# Edits to a minibinder against a Thermoproteota nucleotidyl transferase domain protein

The target was a polymerase nucleotidyl transferase domain-containing protein from Thermoproteota, or possibly one domain of it: MEIIKRRKRELRKRVELARGFLQSIYGYLSPMTAIIIGSTARGDFNQWSDIDLVIISDRFPENPIDRFRMVELKILPGIEPIPLRTADLMRLVEKKAPVLEDMVEGIFLVDDLGIRRVLLDRTKKRILDQNSRQ

The starting design was a minibinder of 63 residues: NMSTEEQAAETKRQTEEVKQQAAEVPGNDEDGKAAMLIFKYGYLKKKYRKLMREYAAELAAAQ

Predicted starting complex, target first:
Amino acid sequence: MEIIKRRKRELRKRVELARGFLQSIYGYLSPMTAIIIGSTARGDFNQWSDIDLVIISDRFPENPIDRFRMVELKILPGIEPIPLRTADLMRLVEKKAPVLEDMVEGIFLVDDLGIRRVLLDRTKKRILDQNSRQ
Amino acid sequence: NMSTEEQAAETKRQTEEVKQQAAEVPGNDEDGKAAMLIFKYGYLKKKYRKLMREYAAELAAAQ
């Protein structure tokens, strides 16, 4: 159907927008992991939806808001950065934060840090623990 | 009670509060305050963008 083709084209445009943004910041934030999450990753976005982009790099400063300053001059309209250090991710894992499932189901654009495997292992372990409760 | 313009100004004020709280996050952030503030800041930015779209629509309707 033409509607399905249009949705796939719109998704590809969003992914390419995010890739272009990442190219502009990769040189000073690599090694990094970058994951599209939220409505864009689920496919239920509309033209007004932001592209939620998790960016994990230990080159971000410890002050969480200063991290936005590192990317905001390069940001393209419609991208919402979520700038994390690896320690932030580990604390989210420790607290079993719901956003971790969004990341596991997200679109990984860059994964220098090997985060996809870490999240998949943690998700599998949680499912196995639930199934063994008898 | 608050107009769209007033809501945008309040959102801006809340954003400044988040920036101040970010400066107070300890180096051994055991409670995960950094991630919490990042998500709150992102929420406030999305809210501000929505309010600005609503305000632009109100101006267009008034012409």
């Amino acid at each position: 159907m033409e509607i399905i083709k249009r949705r796939k084209r719109e998704l590809r445009k969003r992914v390419e927008l995010a890739r272009g943004f990442l190219q502009s910041i990769y040189g000073y934030l690599s090694p990094m992991t970058a994951i599209i999450i939220g409505s864009t990753a689920r496919g239920d976005f509309n033209q007004w939806s932001d592209i939620d982009l998790v960016i994990i790099s230990d080159r971000f400063p410890e002050n969480p808001i200063d991290r936005f300053r590192m990317v905001e001059l390069k940001i393209l309209p419609g991208i919402e950065p979520i700038p994390l250090r690896t320690a932030d991710l580990m604390r989210l894992v420790e607290k079993k934060a719901p956003v971790l499932e969004d990341m596991v189901e997200g679109i990984f654009l860059v994964d220098d840090l090997g985060i996809r495997r870490v999240l998949l292992d943690r998700t599998k372990k949680r499912i196995l623990d639930q199934n063994s409760r008898q | 009670n608050m107009s769209t313009e007033e809501q945008a100004a309040e959102t801006k004020r809340q954003t400044e509060e988040v920036k101040q709280q970010a400066a107070e996050v300890p180096g051994n952030d055991e409670d995960g305050k950094a991630a919490m503030l990042i998500f709150k800041y992102g929420y406030l930015k999305k809210k501000y963008r929505k309010l600005m779209r609503e305000y632009a629509a109100e101006l267009a309707a008034a012409q």

The site combined nonpolar and charged surface. Target helices supplied P64, I65, F68, L92 and V99, and a strand added I82, P83 and L84. The target's D50, D52 and E80 formed an acidic cluster, while its D88, R91 and K95 faced a binder loop. The binder laid its first helix against target P64 and I65, and its second ran from the nonpolar surface to the acidic cluster.

All structures and changes in binding were computed, and none was measured in the laboratory. Each mutant was made from, and compared with, the best design up to that point, called the parent.

1. A22Y+E30Q was predicted to weaken binding to the target greatly. In the parent, A22 of the first helix rested on target P64 and I65, while loop residue E30 only grazed target R91 and K95. The mutant could not be placed reliably. A tyrosine ring may have been too large for a space that suited a methyl group, though the two edits were not tested apart.

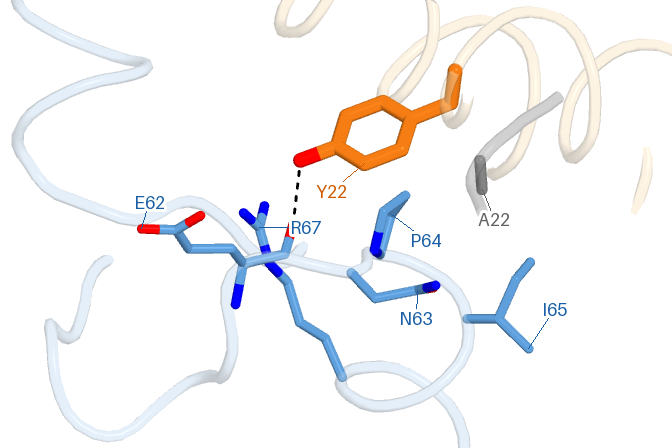
A22Y is shown beside target P64 and I65, with the old side chain gray, the new one orange and target residues blue. Each close-up shows one of several predicted models, with close polar atoms joined by dashes; the description keeps to bonds found in a majority of the models.

2. All told, the D31P+G42D mutant was modelled as binding far more weakly. Binder D31 had lain at the fringe of target K95, and G42 at the fringe of target E80. No dependable pose emerged. Aspartate at 42 would have brought negative charge toward the acidic cluster, and proline may have constrained the loop unfavorably.

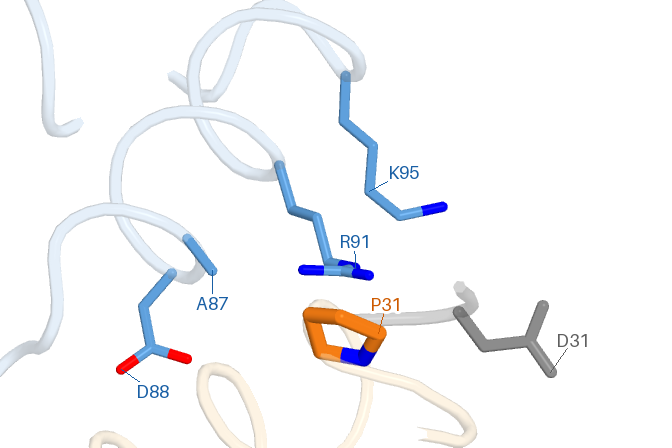
D31P is laid onto the parent's pose near target D88, R91 and K95.

3. With D29E+K46E, the binder appeared in the prediction to bind much less tightly. Binder K46 had lain against target D50 and E80 and formed a salt bridge with D52. Binder D29 had made a backbone hydrogen bond to target R91, close to the like-charged D88. The mutant's placement was uncertain, and repulsion between the new E46 and the acidic cluster was a likely cause.

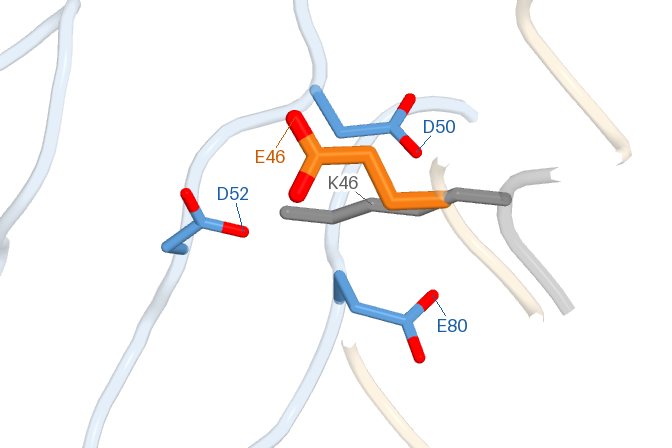
K46E is shown with target D50, D52 and E80.

4. The computed affinity of the D29H+Y41N mutant was lower than the parent's. Binder Y41 had covered target I65 and F68, a nonpolar surface poorly matched by a short amide. The binder adopted a different pose, in which neither new residue kept a stable contact. Any relief from removing the negative charge near target D88 was evidently outweighed.

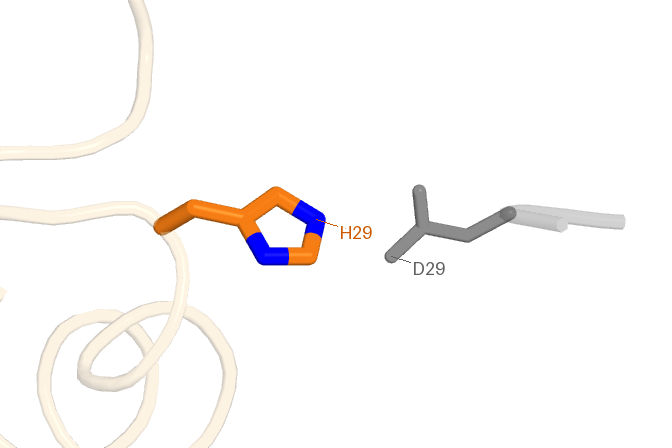
D29H is shown with the parent laid onto the mutant's pose and no target residue near enough to draw.

5. With K46I+R53L in place, predicted binding fell sharply. Both edits removed positive charge from the second helix, where K46 had paired with target D52 and R53 had skimmed target W48. No clear pose was found. Since neither edit introduced an acid, the result suggested that losing attraction to the acidic cluster could be costly even without charge reversal.

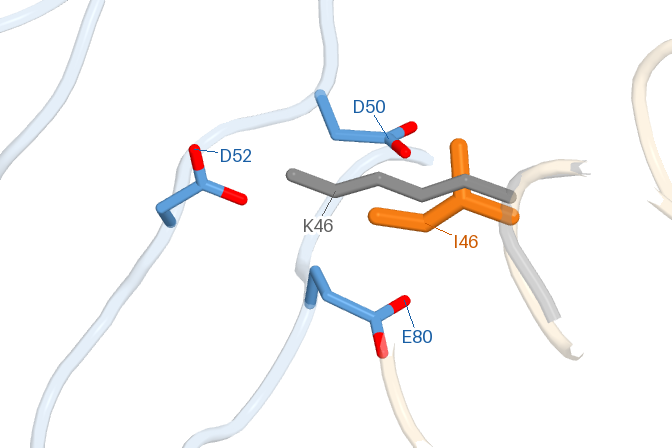
K46I is laid onto the parent's pose among target D50, D52 and E80.

6. L37Y+Y41E severely weakened modelled binding. Binder L37 had only brushed target I65, whereas Y41 had rested on both I65 and F68. The mutant had no trustworthy placement. Glutamate would have set a charge against those hydrophobic side chains, and a new ring one helical turn away apparently could not make up for it.

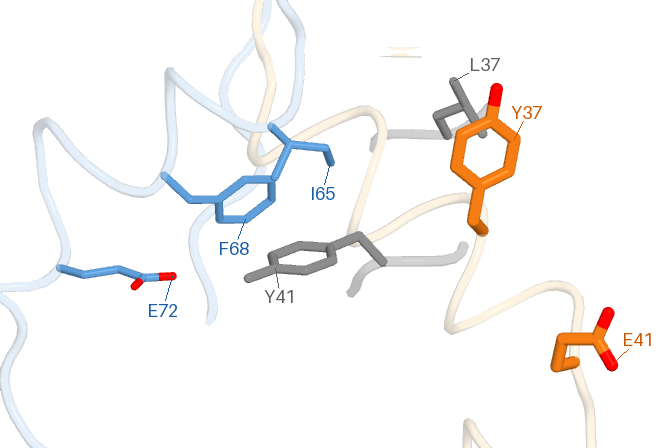
L37Y+Y41E is laid onto the parent's pose beside target I65, F68 and E72.

7. Overall, the V18F+R53V mutant was expected to bind far more weakly. V18 of the first helix had sat against target I65, and binder R53 at the edge of target W48. The complex was poorly defined. Phenylalanine preserved the nonpolar character of position 18, so its bulk may have been the difficulty, although a β-branched valine at 53 could also have unsettled the second helix.

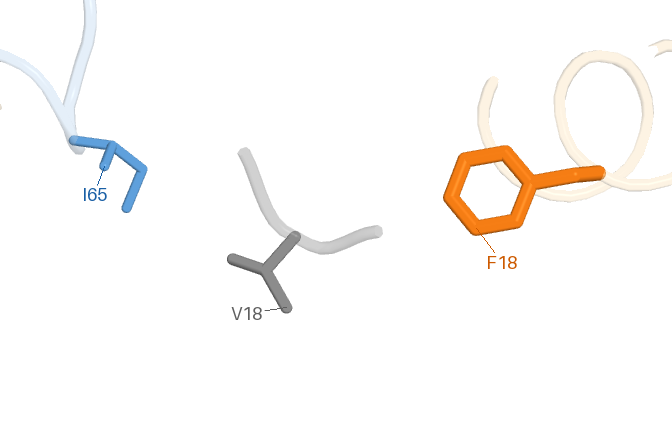
V18F is laid onto the parent's pose next to target I65.

8. With N28S+E30Y, the binder was predicted to bind less tightly. Both loop residues had made only glancing contact with target R91, as had E30 with target K95. The mutant could not be positioned with confidence. Loss of an acid near these basic residues may have mattered, but such marginal contacts explained little.

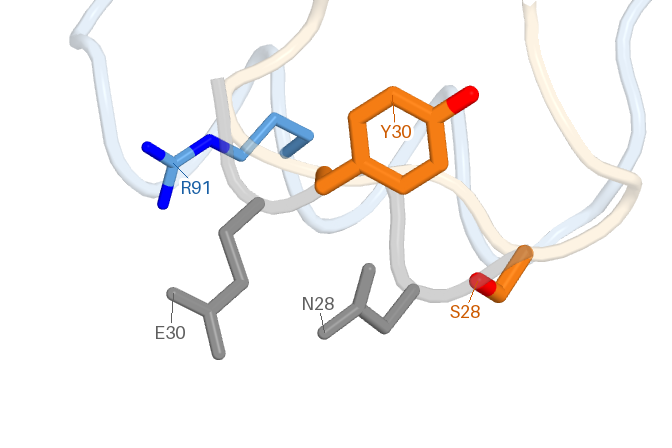
N28S+E30Y is shown near target R91.

9. The modelled affinity of the A34Y+R53D mutant was far below the parent's. Binder A34 had fitted against target P64, with R53 on the outskirts of the site at target W48. No convincing pose remained. Tyrosine may have crowded the proline, and aspartate added negative charge at the end of the helix nearest the acidic cluster.

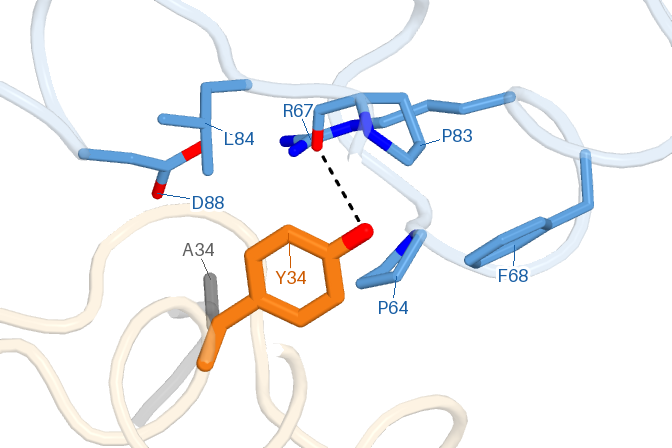
A34Y is shown among target P64, R67, F68, P83, L84 and D88.

10. With E30A+K46E in place, computed binding dropped steeply. The pose was again unresolved. As in mutant 3, an acid replaced the lysine that had bridged to target D52, but here the accompanying edit affected only a fringe contact with target R91 and K95. Similar losses with different partners pointed toward the charge reversal.

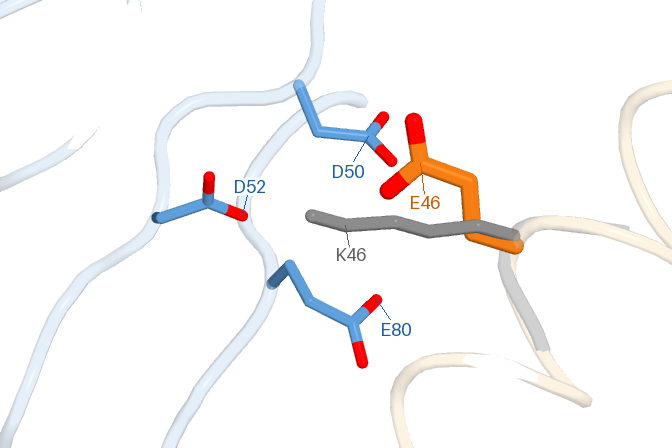
K46E is laid onto the parent's pose with target D50, D52 and E80.

11. A22S+Y41N was predicted to weaken binding greatly. In the parent, A22 had met target P64 and I65, and Y41 had met I65 and F68. The mutant lacked a reliable pose. Both edits put polar groups against the same nonpolar patch, where they would probably have shed water without finding replacement hydrogen bonds.

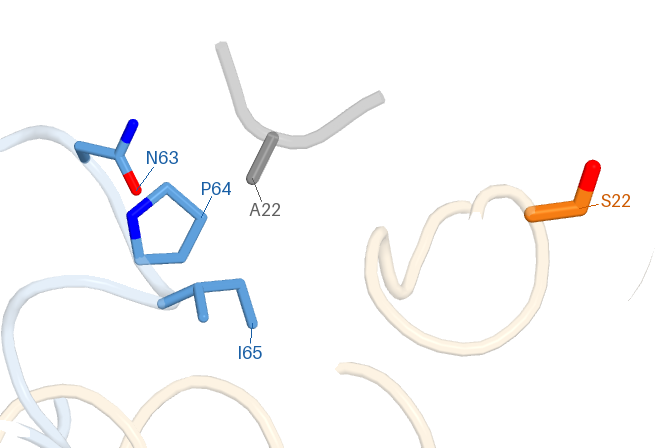
A22S is laid onto the parent's pose beside target N63, P64 and I65.

12. All told, the F39Y+R53F mutant bound far more weakly in the calculation. Binder F39 had nestled against target I82 and V99, while R53 had scarcely reached target W48. The mutant's position was uncertain. The added hydroxyl at 39 may have been unwelcome among aliphatic side chains, but its effect could not be separated from loss of the arginine.

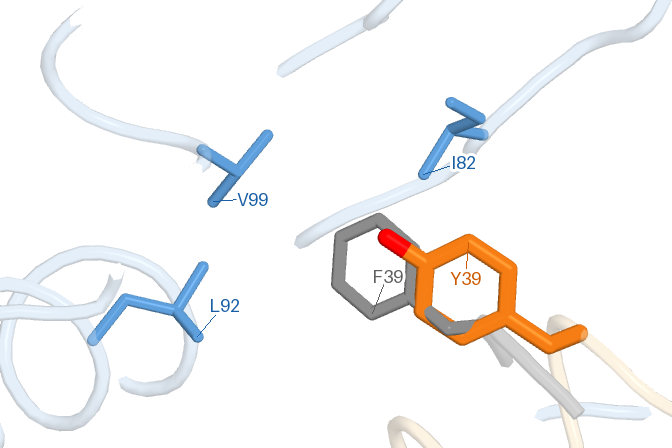
F39Y is shown with target I82, L92 and V99.

13. With I38L+K45M, the binder was expected to hold the target less tightly. Binder I38 had contacted target P64, F68, I82 and P83, and K45 had formed a salt bridge with target E80. No firm pose was obtained. Methionine could not maintain that ion pair, and leucine's different branching may have fitted less well.

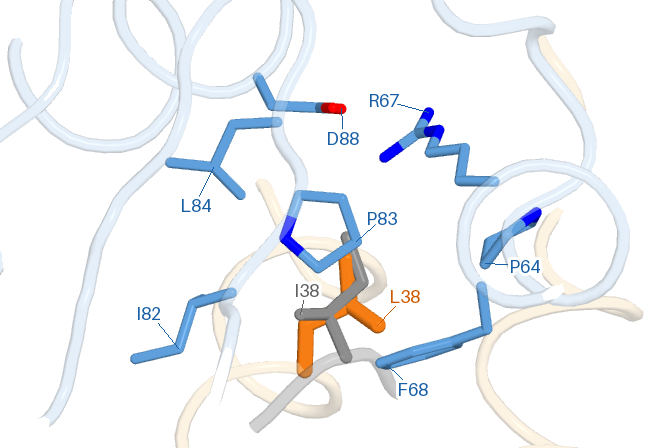
I38L is shown among target P64, R67, F68, I82 and P83.

14. The predicted affinity of the E30L+R53K mutant was lower than the parent's. Binder L30 still grazed target R91 but no longer K95, and K53 lost the light touch that arginine had made on target W48. Binder F39 gained contact with target L92, which did not offset the loss. Peripheral residues may thus have contributed more than their slight contacts implied.

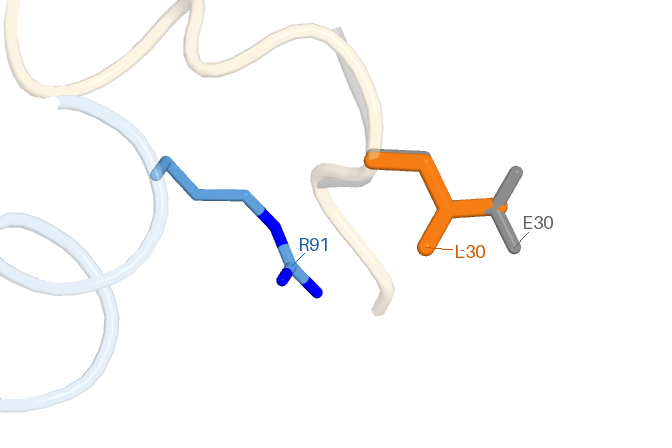
E30L is shown next to target R91.

15. With G42A+Y43D in place, predicted binding rose greatly, and this mutant became the parent. Binder A42 settled against target E80, which glycine had hardly reached, while position 43 had no lasting target contact before or after. Elsewhere, binder A23 gained a backbone hydrogen bond to target N63, V25 met target P64, and Y41 left target I65. Alanine may have filled a small gap and steadied the helix without the charge that aspartate brought in mutant 2. An indirect contribution from Y43D could not be excluded.

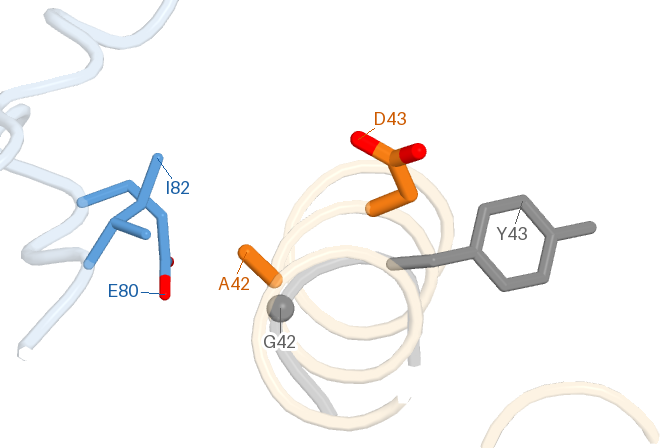
G42A+Y43D is shown with target E80 and I82.

16. D29E+K46D greatly weakened computed binding relative to the new parent. Binder D29 had still made its backbone hydrogen bond to target R91, and K46 its salt bridge with target D52. The mutant could not be placed securely. An acid at 46 again seemed incompatible with the acidic cluster, even with G42A+Y43D present.

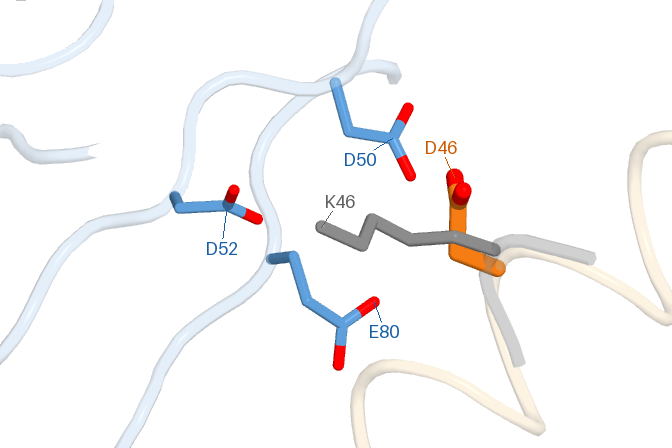
K46D is shown with target D50, D52 and E80.

17. Overall, the I38S+K45R mutant was predicted to bind more strongly, and it became the parent. Binder S38 gave up much of isoleucine's nonpolar contact but stayed against target P83, hydrogen bonding to that residue's backbone and to target R67. Binder R45 kept the salt bridge with target E80 and also lay against E80 and F68. Binder A35, L37 and Y41 gained contact with target D88, P64 and I65, respectively. In exchange, binder V25 left target P64, and backbone hydrogen bonds from binder A23 and D31 to target N63 and K95 were lost. Unlike mutant 13, this pair offered a hydroxyl at 38 and retained the charge at 45, either of which may have accounted for the difference.

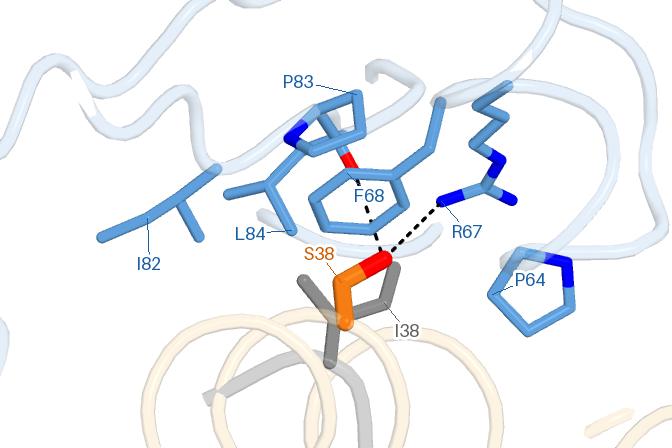
I38S is shown among target P64, R67, F68, I82 and P83.

18. With E30D+K46N, the binder was modelled as binding far less tightly. Binder N46 hydrogen bonded to target D50 and still touched E80, but the salt bridge with D52 was gone. Binder S38 lost its hydrogen bond to target R67 and its packing against P83, and F39 lost contact with target M103. A new salt bridge from binder D30 to target R91 did not compensate. A neutral hydrogen bond donor therefore seemed a poor substitute for lysine at 46.

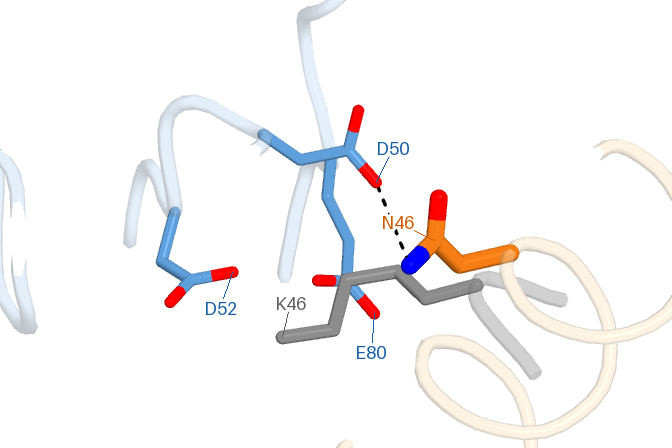
K46N is shown with target D50, D52 and E80.

The best design was mutant 17, which carried I38S+G42A+Y43D+K45R. It had a confidently modelled interface and was predicted to bind far more strongly than the starting design.

Its sequence was: NMSTEEQAAETKRQTEEVKQQAAEVPGNDEDGKAAMLSFKYADLRKKYRKLMREYAAELAAAQ

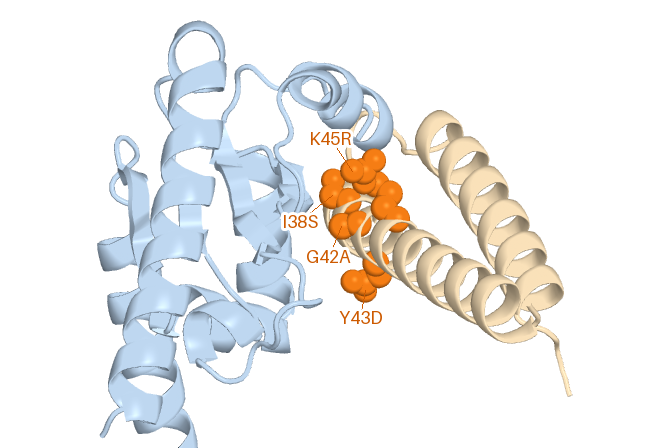
The final complex is shown with the target pale blue, the binder pale orange and side chains that differ from the start as orange spheres.

The predictions favored a binder whose second helix presented positive charge to the target's acidic cluster, with R45 paired to target E80, K46 to target D52, and R49 to target D50 and E80. The evidence was strongest for K46, since every mutant that replaced it, whether with an acidic, nonpolar or neutral polar residue, fared far worse, although each carried another edit. Nearby, the preferred design had a small, uncharged alanine at binder position 42, introduced together with D43.

On the nonpolar surface, the predictions favored keeping binder F39 against target I82, L84, V99 and M103, binder Y41 against target I65 and F68, and binder A22 and A34 against target P64. Binder position 38 did not require a hydrophobic residue, as serine, accompanied by R45, found polar partners in target R67 and the P83 backbone. As far as paired edits could show, the changes to avoid in the binder were bulky rings at 18, 22 and 34, added polarity at 22, 39 and 41, an acid at 42, and loss of positive charge at 45 or, above all, 46.